# Fitting a nanobody to the cytochrome subunit of sulfide dehydrogenase

How do you grip a surface that mixes hydrophobic side chains with small hydroxyls and charged groups? Covering the greasy parts is favorable, but polar groups that lose their water need new partners. That is the problem at this site on the cytochrome subunit of sulfide dehydrogenase from Pseudomonadota. Every structure and outcome here is computed, and none is measured.

Target: MREPSRLRPLAIAALLAGPCASAPAADAARAQEIVQGKCFICHGADGESSSPVFPRLAGQHAAYVARQLADYQSGRRKSDTMRPMVDDLSADDFVALGRYFESRTPLAHPQPDGELAQVGRFIFERGNPYSGIPSCASCHGRNGHGTDTLPRLAGQHAQYIESQLKKFNSRERTNDNAVMHSVASKLTELETKAVSAYISGMK

Starting nanobody: QVQLQESGGGLVQAGGSLRLSCAASGSKLSFTSSGWYRQAPGKQREFVAISRKKYVLVAGSVKGRFTISRDNAKNTVYLQMNSLEPEDTAVYYCNVDKGNTNYWGQGTQVTVSA

Modelled complex:
């Protein structure tokens, strides 16, 4: 069947509807493919890691996720485990993965060690003015949900939080513009464990 | 209720080999994932190897030296450790994940002498 060039119904329908309409679905499908191929083994397909050494990603801010993946790839954040997972991914893949995990619903998790977590709540909400620790809530929010650029903490594995605070303190992790180093270097071992316990049960 | 028992740890000279076993009991199981972790004195528990479905991941520090495997008929997870170094000295823990519940063994000591 021959189309008249004046009508252009094929050009409008073919160009405007088909490729443009499938681009957002292709990004989501690409992210799901990557997650099912490799991310899920450690983080779970829903971002609800069952291992205390691998972070939960469910509900994590898309920009934060994308930045961490880029930082792993460039070596700005060091990890012998994550670097091989991201080496073959593009910046568009990082954005798609960020959106994927941000869209996952975080689960509620039980608060471990209620007495230790009460000490942690104080540190989280008030900091420690005698040692110069600012409140965690002043940056990460009272509920630990973070911002578009600062990570959600609520419901994260206590061991992961403790590990990252130690790495910020030792400068093993440095992709924080020195901000988390300044906080982490002032925490005692007890305060680190306490705030990590509190964070792990936040909703 | 799942119970895990690790075995096969001990003292070995550098360059030697050990095979750790983790037997699961308590009910008939198929794990979603299984893994090995280790904790050296004064350090945090760290990942060594994990198997989930058909995928295997091994920590970079032990890649090429350690191998995770399992025998589903025996409900047992293994860690073959070759070319052991003193830095591998740690308590090794088995972990399995079933139904979104993590189960941990009590640990087995591995000591690698120079």
């Amino acid at each position: 069947m021959r189309e008249p060039s004046r009508l252009r119904p094929l050009a409008i329908a073919a160009l405007l509807a088909g490729p443009c309409a499938s681009a957002p679905a292709a990004d989501a499908a690409r992210a799901q493919e990557i997650v099912q191929g490799k991310c899920f083994i450690c983080h779970g397909a829903d971002g609800e890691s069952s291992s205390p050494v691998f972070p939960r990603l469910a509900g994590q801010h898309a920009a934060y996720v994308a930045r961490q993946l880029a930082d792993y790839q460039s070596g700005r954040r060091k990890s012998d485990t994550m670097r091989p997972m991201v080496d073959d991914l593009s910046a568009d893949d990082f954005v798609a993965l960020g959106r994927y995990f941000e869209s996952r619903t975080p689960l509620a998790h039980p608060q471990p060690d209620g007495e230790l977590a009460q000490v942690g709540r104080f540190i989280f909400e008030r900091g420690n003015p005698y040692s110069g620790i600012p409140s965690c809530a002043s940056c990460h929010g009272r509920n630990g949900h973070g911002t578009d650029t600062l990570p959600r903490l609520a419901g994260q594995h206590a061991q992961y939080i403790e590990s990252q605070l130690k790495k910020f303190n030792s400068r093993e992790r440095t992709n924080d513009n020195a901000v988390m180093h300044s906080v982490a270097s002032k925490l005692t071992e007890l305060e680190t464990k306490a705030v990590s316990a509190y964070i792990s049960g936040m909703k | 209720q799942v119970q895990l028992q690790e075995s096969g740890g001990g003292l070995v000279q550098a360059g030697g080999s050990l095979r750790l076993s983790c037997a699961a009991s308590g009910s008939k199981l198929s794990f979603t994932s299984s893994g090995w972790y280790r904790q050296a004195p004064g350090k945090q528990r760290e990942f060594v190897a994990i198997s989930r479905k058909k995928y295997v991941l091994v920590a970079g520090s032990v890649k090429g030296r350690f191998t995770i495997s399992r025998d589903n008929a025996k409900n047992t997870v293994y860690l073959q450790m070759n070319s052991l170094e003193p830095e591998d000295t740690a308590v090794y823990y088995c972990n399995v994940d079933k139904g979104n519940t993590n189960y941990w063994g009590q640990g087995t000591q591995v000591t690698v002498s120079a």

Numbering is sequential along each chain, without an antibody scheme. Mutations are always in the binder, and each mutant is built on and compared with the best design so far. The starting nanobody has no reliably predicted pose.

## 1. Positions 55 and 97

Tyr55Ile/Asp97Glu ranks about level with the start and is not kept. Ile55, in the binder's CDR2 loop, rests against target Phe40 and Ile41, while Glu97 in CDR3 meets target Ser50. These plausible contacts bring no clear advantage.

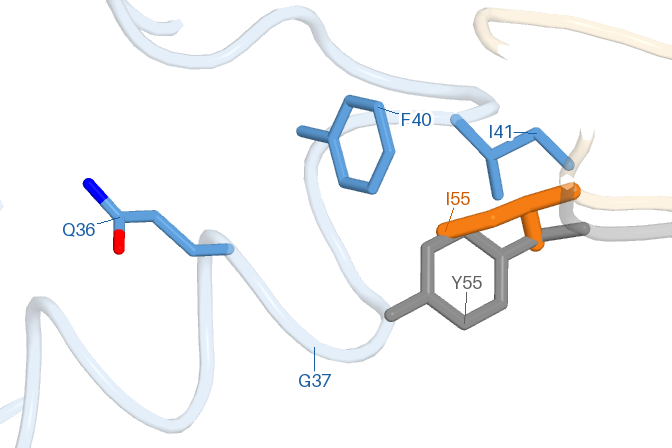
Tyr55Ile beside target Phe40 and Ile41, with the old side chain gray, the new one orange and target residues blue. Dashes in these pictures mark polar contacts in a single prediction; the text goes by what most predictions agree on, which may be fewer bonds.

## 2. Positions 55 and 100

Tyr55Arg/Asn100Arg is predicted to boost binding and becomes the best design so far. Binder Arg55 lies against target Phe40 and Ile41 and hydrogen-bonds to the Gly37 backbone. In CDR3, Arg100 forms a salt bridge with target Asp46 and touches Leu107. Arginine's hydrocarbon stem and charged tip probably suit such mixed surroundings, though neither mutation is tested alone.

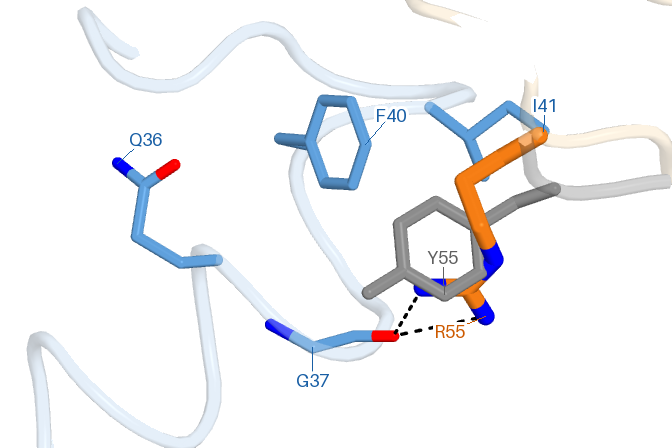
Tyr55Arg with target Gly37, Phe40 and Ile41.

## 3. Positions 52 and 97

With Arg52Phe/Asp97Leu, the modelled interface deteriorates. Arg52 in CDR2 contacts target Phe40 and Ile41 and hydrogen-bonds to the Phe40 backbone, whereas phenylalanine retains only Ile41. Binder Leu97 cannot replace aspartate's hydrogen bond to target Ser50, and binder Ser33 loses its own bond there. The added hydrophobicity apparently fails to compensate.

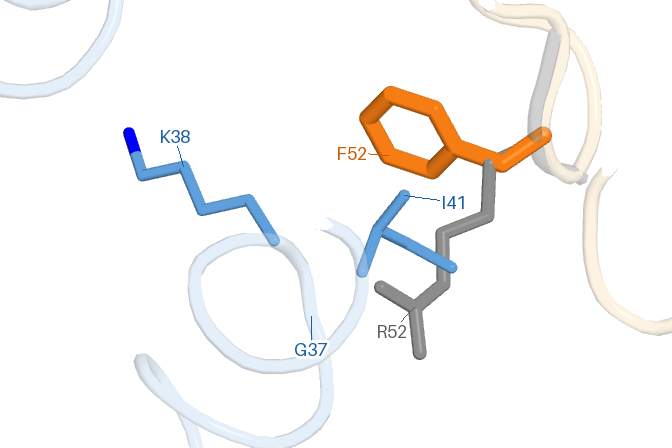
Arg52Phe near target Gly37, Lys38 and Ile41, with the old binder overlaid on the new pose.

## 4. Positions 57 and 100

Leu57Ile/Arg100Asn ranks lower, and its pose becomes uncertain. Leu57 in CDR2 only grazes target Ile41, Cys42 and Met85, so removing the salt bridge to target Asp46 seems the likelier cause.

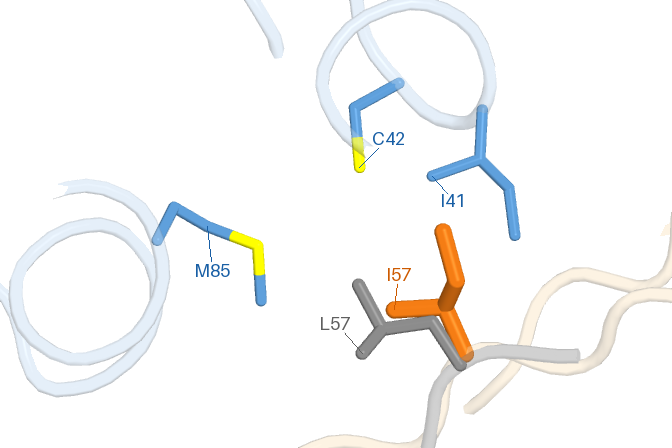
Leu57Ile overlaid on the earlier pose, beside target Ile41, Cys42 and Met85.

## 5. Positions 52 and 97

Arg52Ser/Asp97Glu leaves computed binding essentially unchanged and is set aside. Hydrogen bonds to target Phe40 and Ser50 disappear. New contacts, from binder Arg55 to target Lys38 and binder Asn102 to target Ser50, may offset the loss.

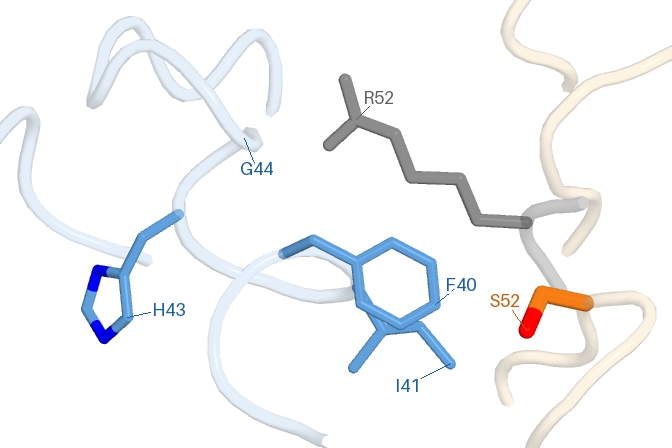
Arg52Ser with target Phe40, Ile41, His43 and Gly44.

## 6. Positions 53, 55 and 97

Lys53Gly/Arg55Leu/Asp97Ser is expected to be a much weaker binder, with no dependable pose. Leucine cannot make arginine's hydrogen bond to target Gly37, and serine may fall short of target Ser50. Binder Lys53 only brushes target Phe40, but glycine could loosen CDR2. Any of the three may contribute.

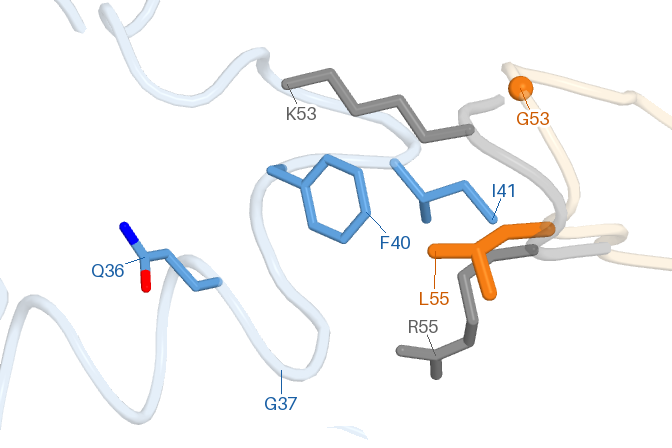
Arg55Leu and Lys53Gly near target Gly37, Phe40 and Ile41.

## 7. Positions 100 and 102

Computed binding goes down sharply with Arg100Leu/Asn102Asp, and no pose can be trusted. The salt bridge to target Asp46 is removed, while CDR3's Asn102, which hydrogen-bonds to the target Ser50 backbone, turns acidic. A more negative loop is probably unwelcome near target Asp46 and Glu48.

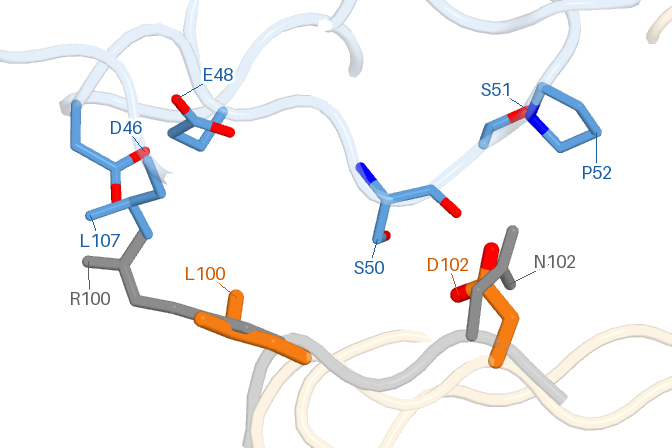
Arg100Leu and Asn102Asp among target Asp46, Glu48, Ser50 and Leu107.

## 8. Positions 100 and 102

Arg100Tyr/Asn102Tyr is predicted to diminish binding and leaves the placement unresolved. Tyrosine can pack and hydrogen-bond, but offers target Asp46 no positive charge. That loss could mask whatever a ring does at binder position 102.

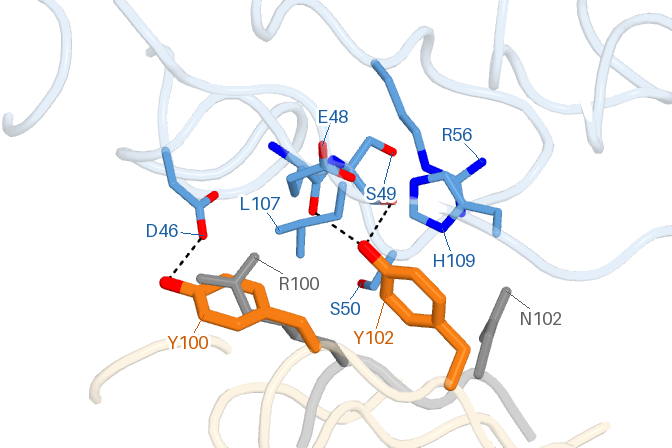
Arg100Tyr and Asn102Tyr with target Asp46, Ser50, Arg56 and Leu107.

## 9. Positions 52, 55 and 102

Arg52Leu/Arg55Leu/Asn102Gln ranks far lower and lacks a credible pose. The three original side chains hydrogen-bond to the target backbone, at Phe40, Gly37 and Ser50 respectively. Leucine matches the hydrophobic patch in character, but presumably cannot replace the directional bonds that orient CDR2.

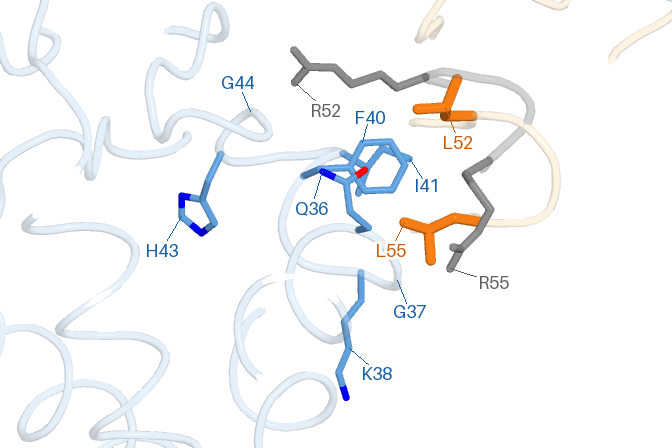
Arg52Leu and Arg55Leu around target Gly37, Phe40 and Ile41.

## 10. Positions 95 and 97

The modelled interface improves with Asn95Ser/Asp97Glu, and both CDR3 mutations are carried forward. Glu97 preserves aspartate's hydrogen bond and packing with target Ser50, while Ser95 gives up a faint contact there. Binder Arg52 and Asn102 lose their bonds to the target backbone, so the contacts do not explain the gain.

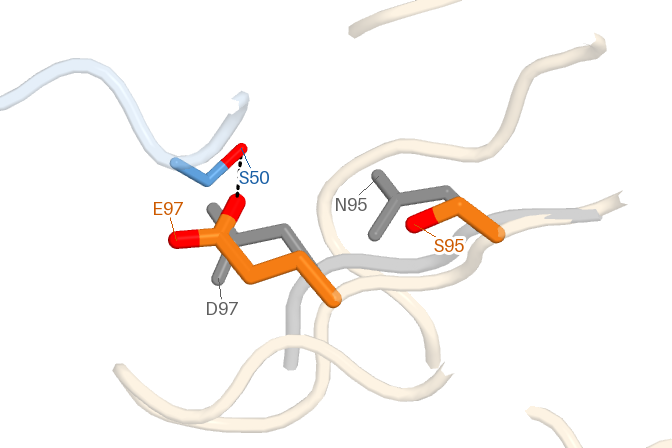
Asn95Ser and Asp97Glu beside target Ser50.

## 11. Positions 33, 58 and 102

Ser33Thr/Val58Tyr/Asn102Phe is expected to be a stronger binder and becomes the best design so far. Where asparagine merely skims the surface, binder Phe102 lies across target Ser50, Ser51 and Pro52. Aromatic rings pack well against proline, making this the likeliest explanation. Binder positions 33 (CDR1) and 58 (CDR2) have no persistent contact before or after, but could help indirectly.

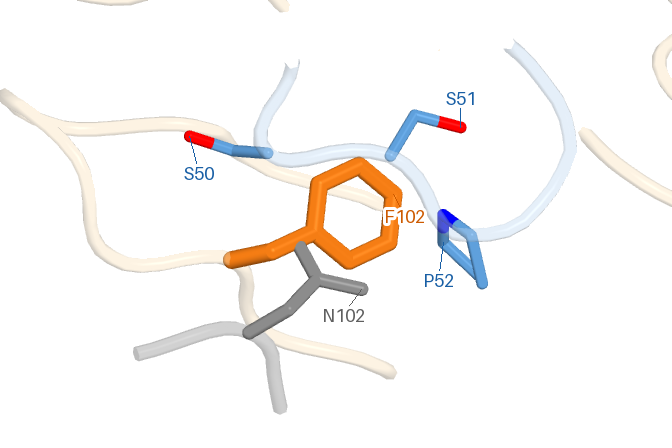
Asn102Phe with target Ser50, Ser51 and Pro52.

## 12. Positions 97 and 102

Glu97Ser/Phe102Asn sends computed binding steeply down, leaving no reliable pose. It removes both the carboxylate bonded to target Ser50 and the ring covering target Ser50 to Pro52, probably undoing much of CDR3's hold on that loop.

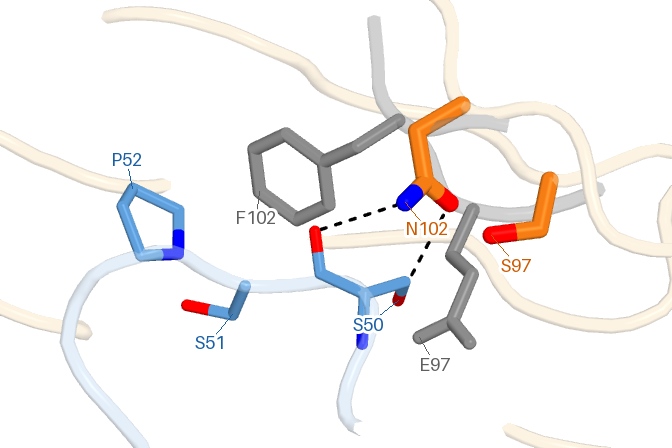
Glu97Ser and Phe102Asn near target Ser50, Ser51 and Pro52.

## 13. Positions 50 and 100

With Ile50Val/Arg100Gly, the modelled interface deteriorates badly and the pose is uncertain. Valine shortens a CDR2 side chain seated on target Ile41 and Phe54. Glycine removes the side chain reaching target Asp46 and Leu107 and adds flexibility. Every replacement of binder Arg100 has ranked lower, though always alongside another mutation.

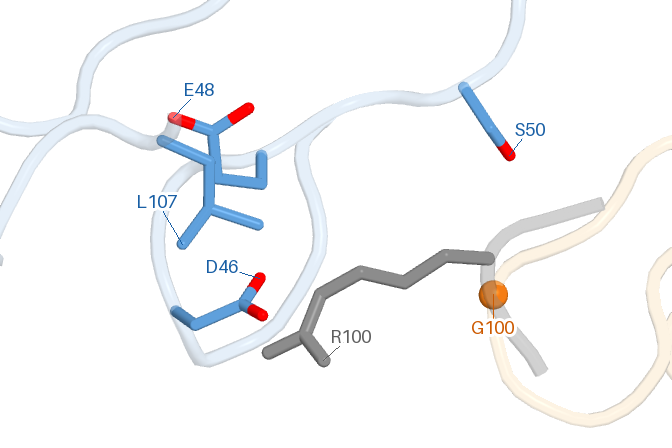
Arg100Gly with target Asp46, Glu48, Ser50 and Leu107.

## 14. Positions 52 and 95

Computed binding goes up with Arg52Lys/Ser95Asn, and both mutations are kept. Binder Lys52 retains arginine's packing against target Phe40 and Ile41 and adds a hydrogen bond to target Ser50. The restored Asn95 reaches target Pro52, which serine does not.

Binder Thr33, Gln44 and Phe102 also gain contacts with target Ser50, Lys166 and His157 respectively, although binder Glu97 stops packing against Ser50. The benefit may come from a better overall fit.

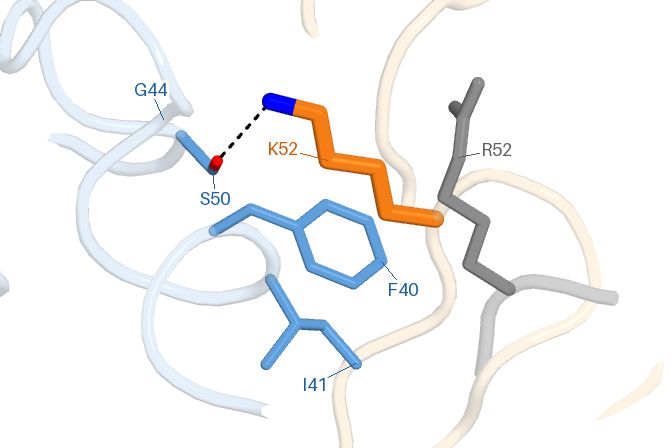
Arg52Lys among target Phe40, Ile41, Gly44 and Ser50.

## 15. Positions 33 and 50

Thr33Ser/Ile50Met is predicted to diminish binding greatly. Without threonine's methyl, binder position 33 loses target Ser50, and binder Lys52 slips off target Phe40. Methionine still reaches target Ile41 and Phe54, so the stiffer, beta-branched originals may matter for their shape.

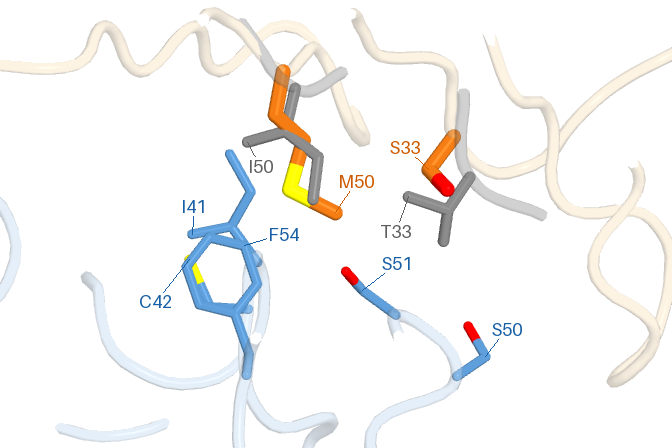
Thr33Ser and Ile50Met with target Ile41, Ser50 and Phe54.

## 16. Positions 53 and 57

Lys53Glu/Leu57Val ranks about the same and is not adopted. Binder position 53 still touches target Phe40, and position 57 still touches target Ile41, which binder Arg55 now contacts too. The tolerated charge reversal suggests that lysine's charge matters little here.

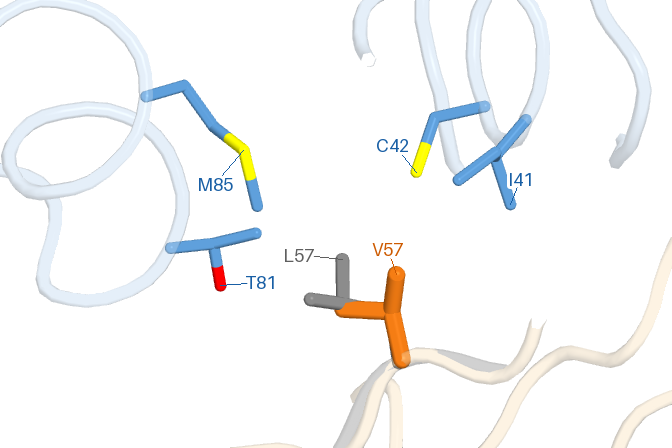
Leu57Val near target Ile41, Cys42, Thr81 and Met85.

## 17. Positions 56 and 102

Val56Ile/Phe102Tyr is expected to be a far weaker binder. In CDR2, position 56 loses a marginal contact with target Ile41. Binder Tyr102 keeps target Ser50 and Pro52 but misses Ser51 and His157. Target Ser50 also exchanges its contacts with binder Thr33 and Lys52 for ones with binder Glu97. The extra hydroxyl may shift the fit, though the isoleucine could share responsibility.

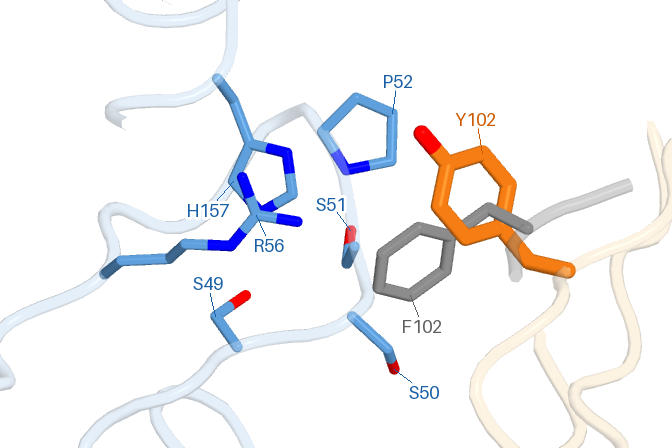
Phe102Tyr with target Ser50, Ser51, Pro52 and His157.

## What this target wants from a binder

The best design overall is mutant 14, which ranks far higher than the start and carries Ser33Thr/Arg52Lys/Tyr55Arg/Val58Tyr/Asp97Glu/Asn100Arg/Asn102Phe. Its interface is predicted with confidence.

Final nanobody: QVQLQESGGGLVQAGGSLRLSCAASGSKLSFTTSGWYRQAPGKQREFVAISKKKRVLYAGSVKGRFTISRDNAKNTVYLQMNSLEPEDTAVYYCNVEKGRTFYWGQGTQVTVSA

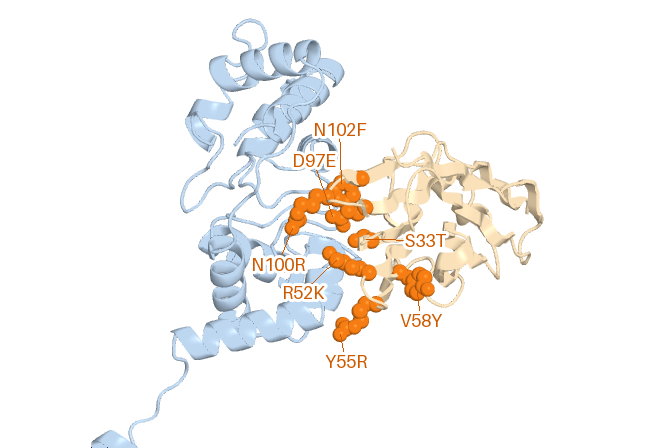
The final complex, with the target pale blue, the binder pale orange and side chains that differ from the start as orange spheres.

Over the target's Phe40, Ile41 and Phe54, the predictions favor aliphatic packing from binder Ile50 and Leu57, together with long side chains that both pack and donate hydrogen bonds, such as Lys52 and Arg55. In CDR3, they favor Arg100 opposite target Asp46 and Phe102 across target Ser50 to Pro52, a stretch that binder Thr33 and Asn95 also touch. An acidic residue at binder position 97 persists throughout the best designs, although its final role is unclear.

The binder's framework completes the modelled interface. Its Tyr37 and Gln44 hydrogen-bond to target Ser51 and Ser163 respectively, its Phe47 meets target Phe54, and its Trp104 covers target Pro52, Val53 and Gln159.

The predictions argue against removing the charge at binder position 100 or trading several hydrogen-bonding side chains for hydrophobic ones. Binder positions 53 and 57 appear tolerant, but even conservative changes at 33, 50, 56 and 102 deserve caution, bearing in mind that each is tested only in combination.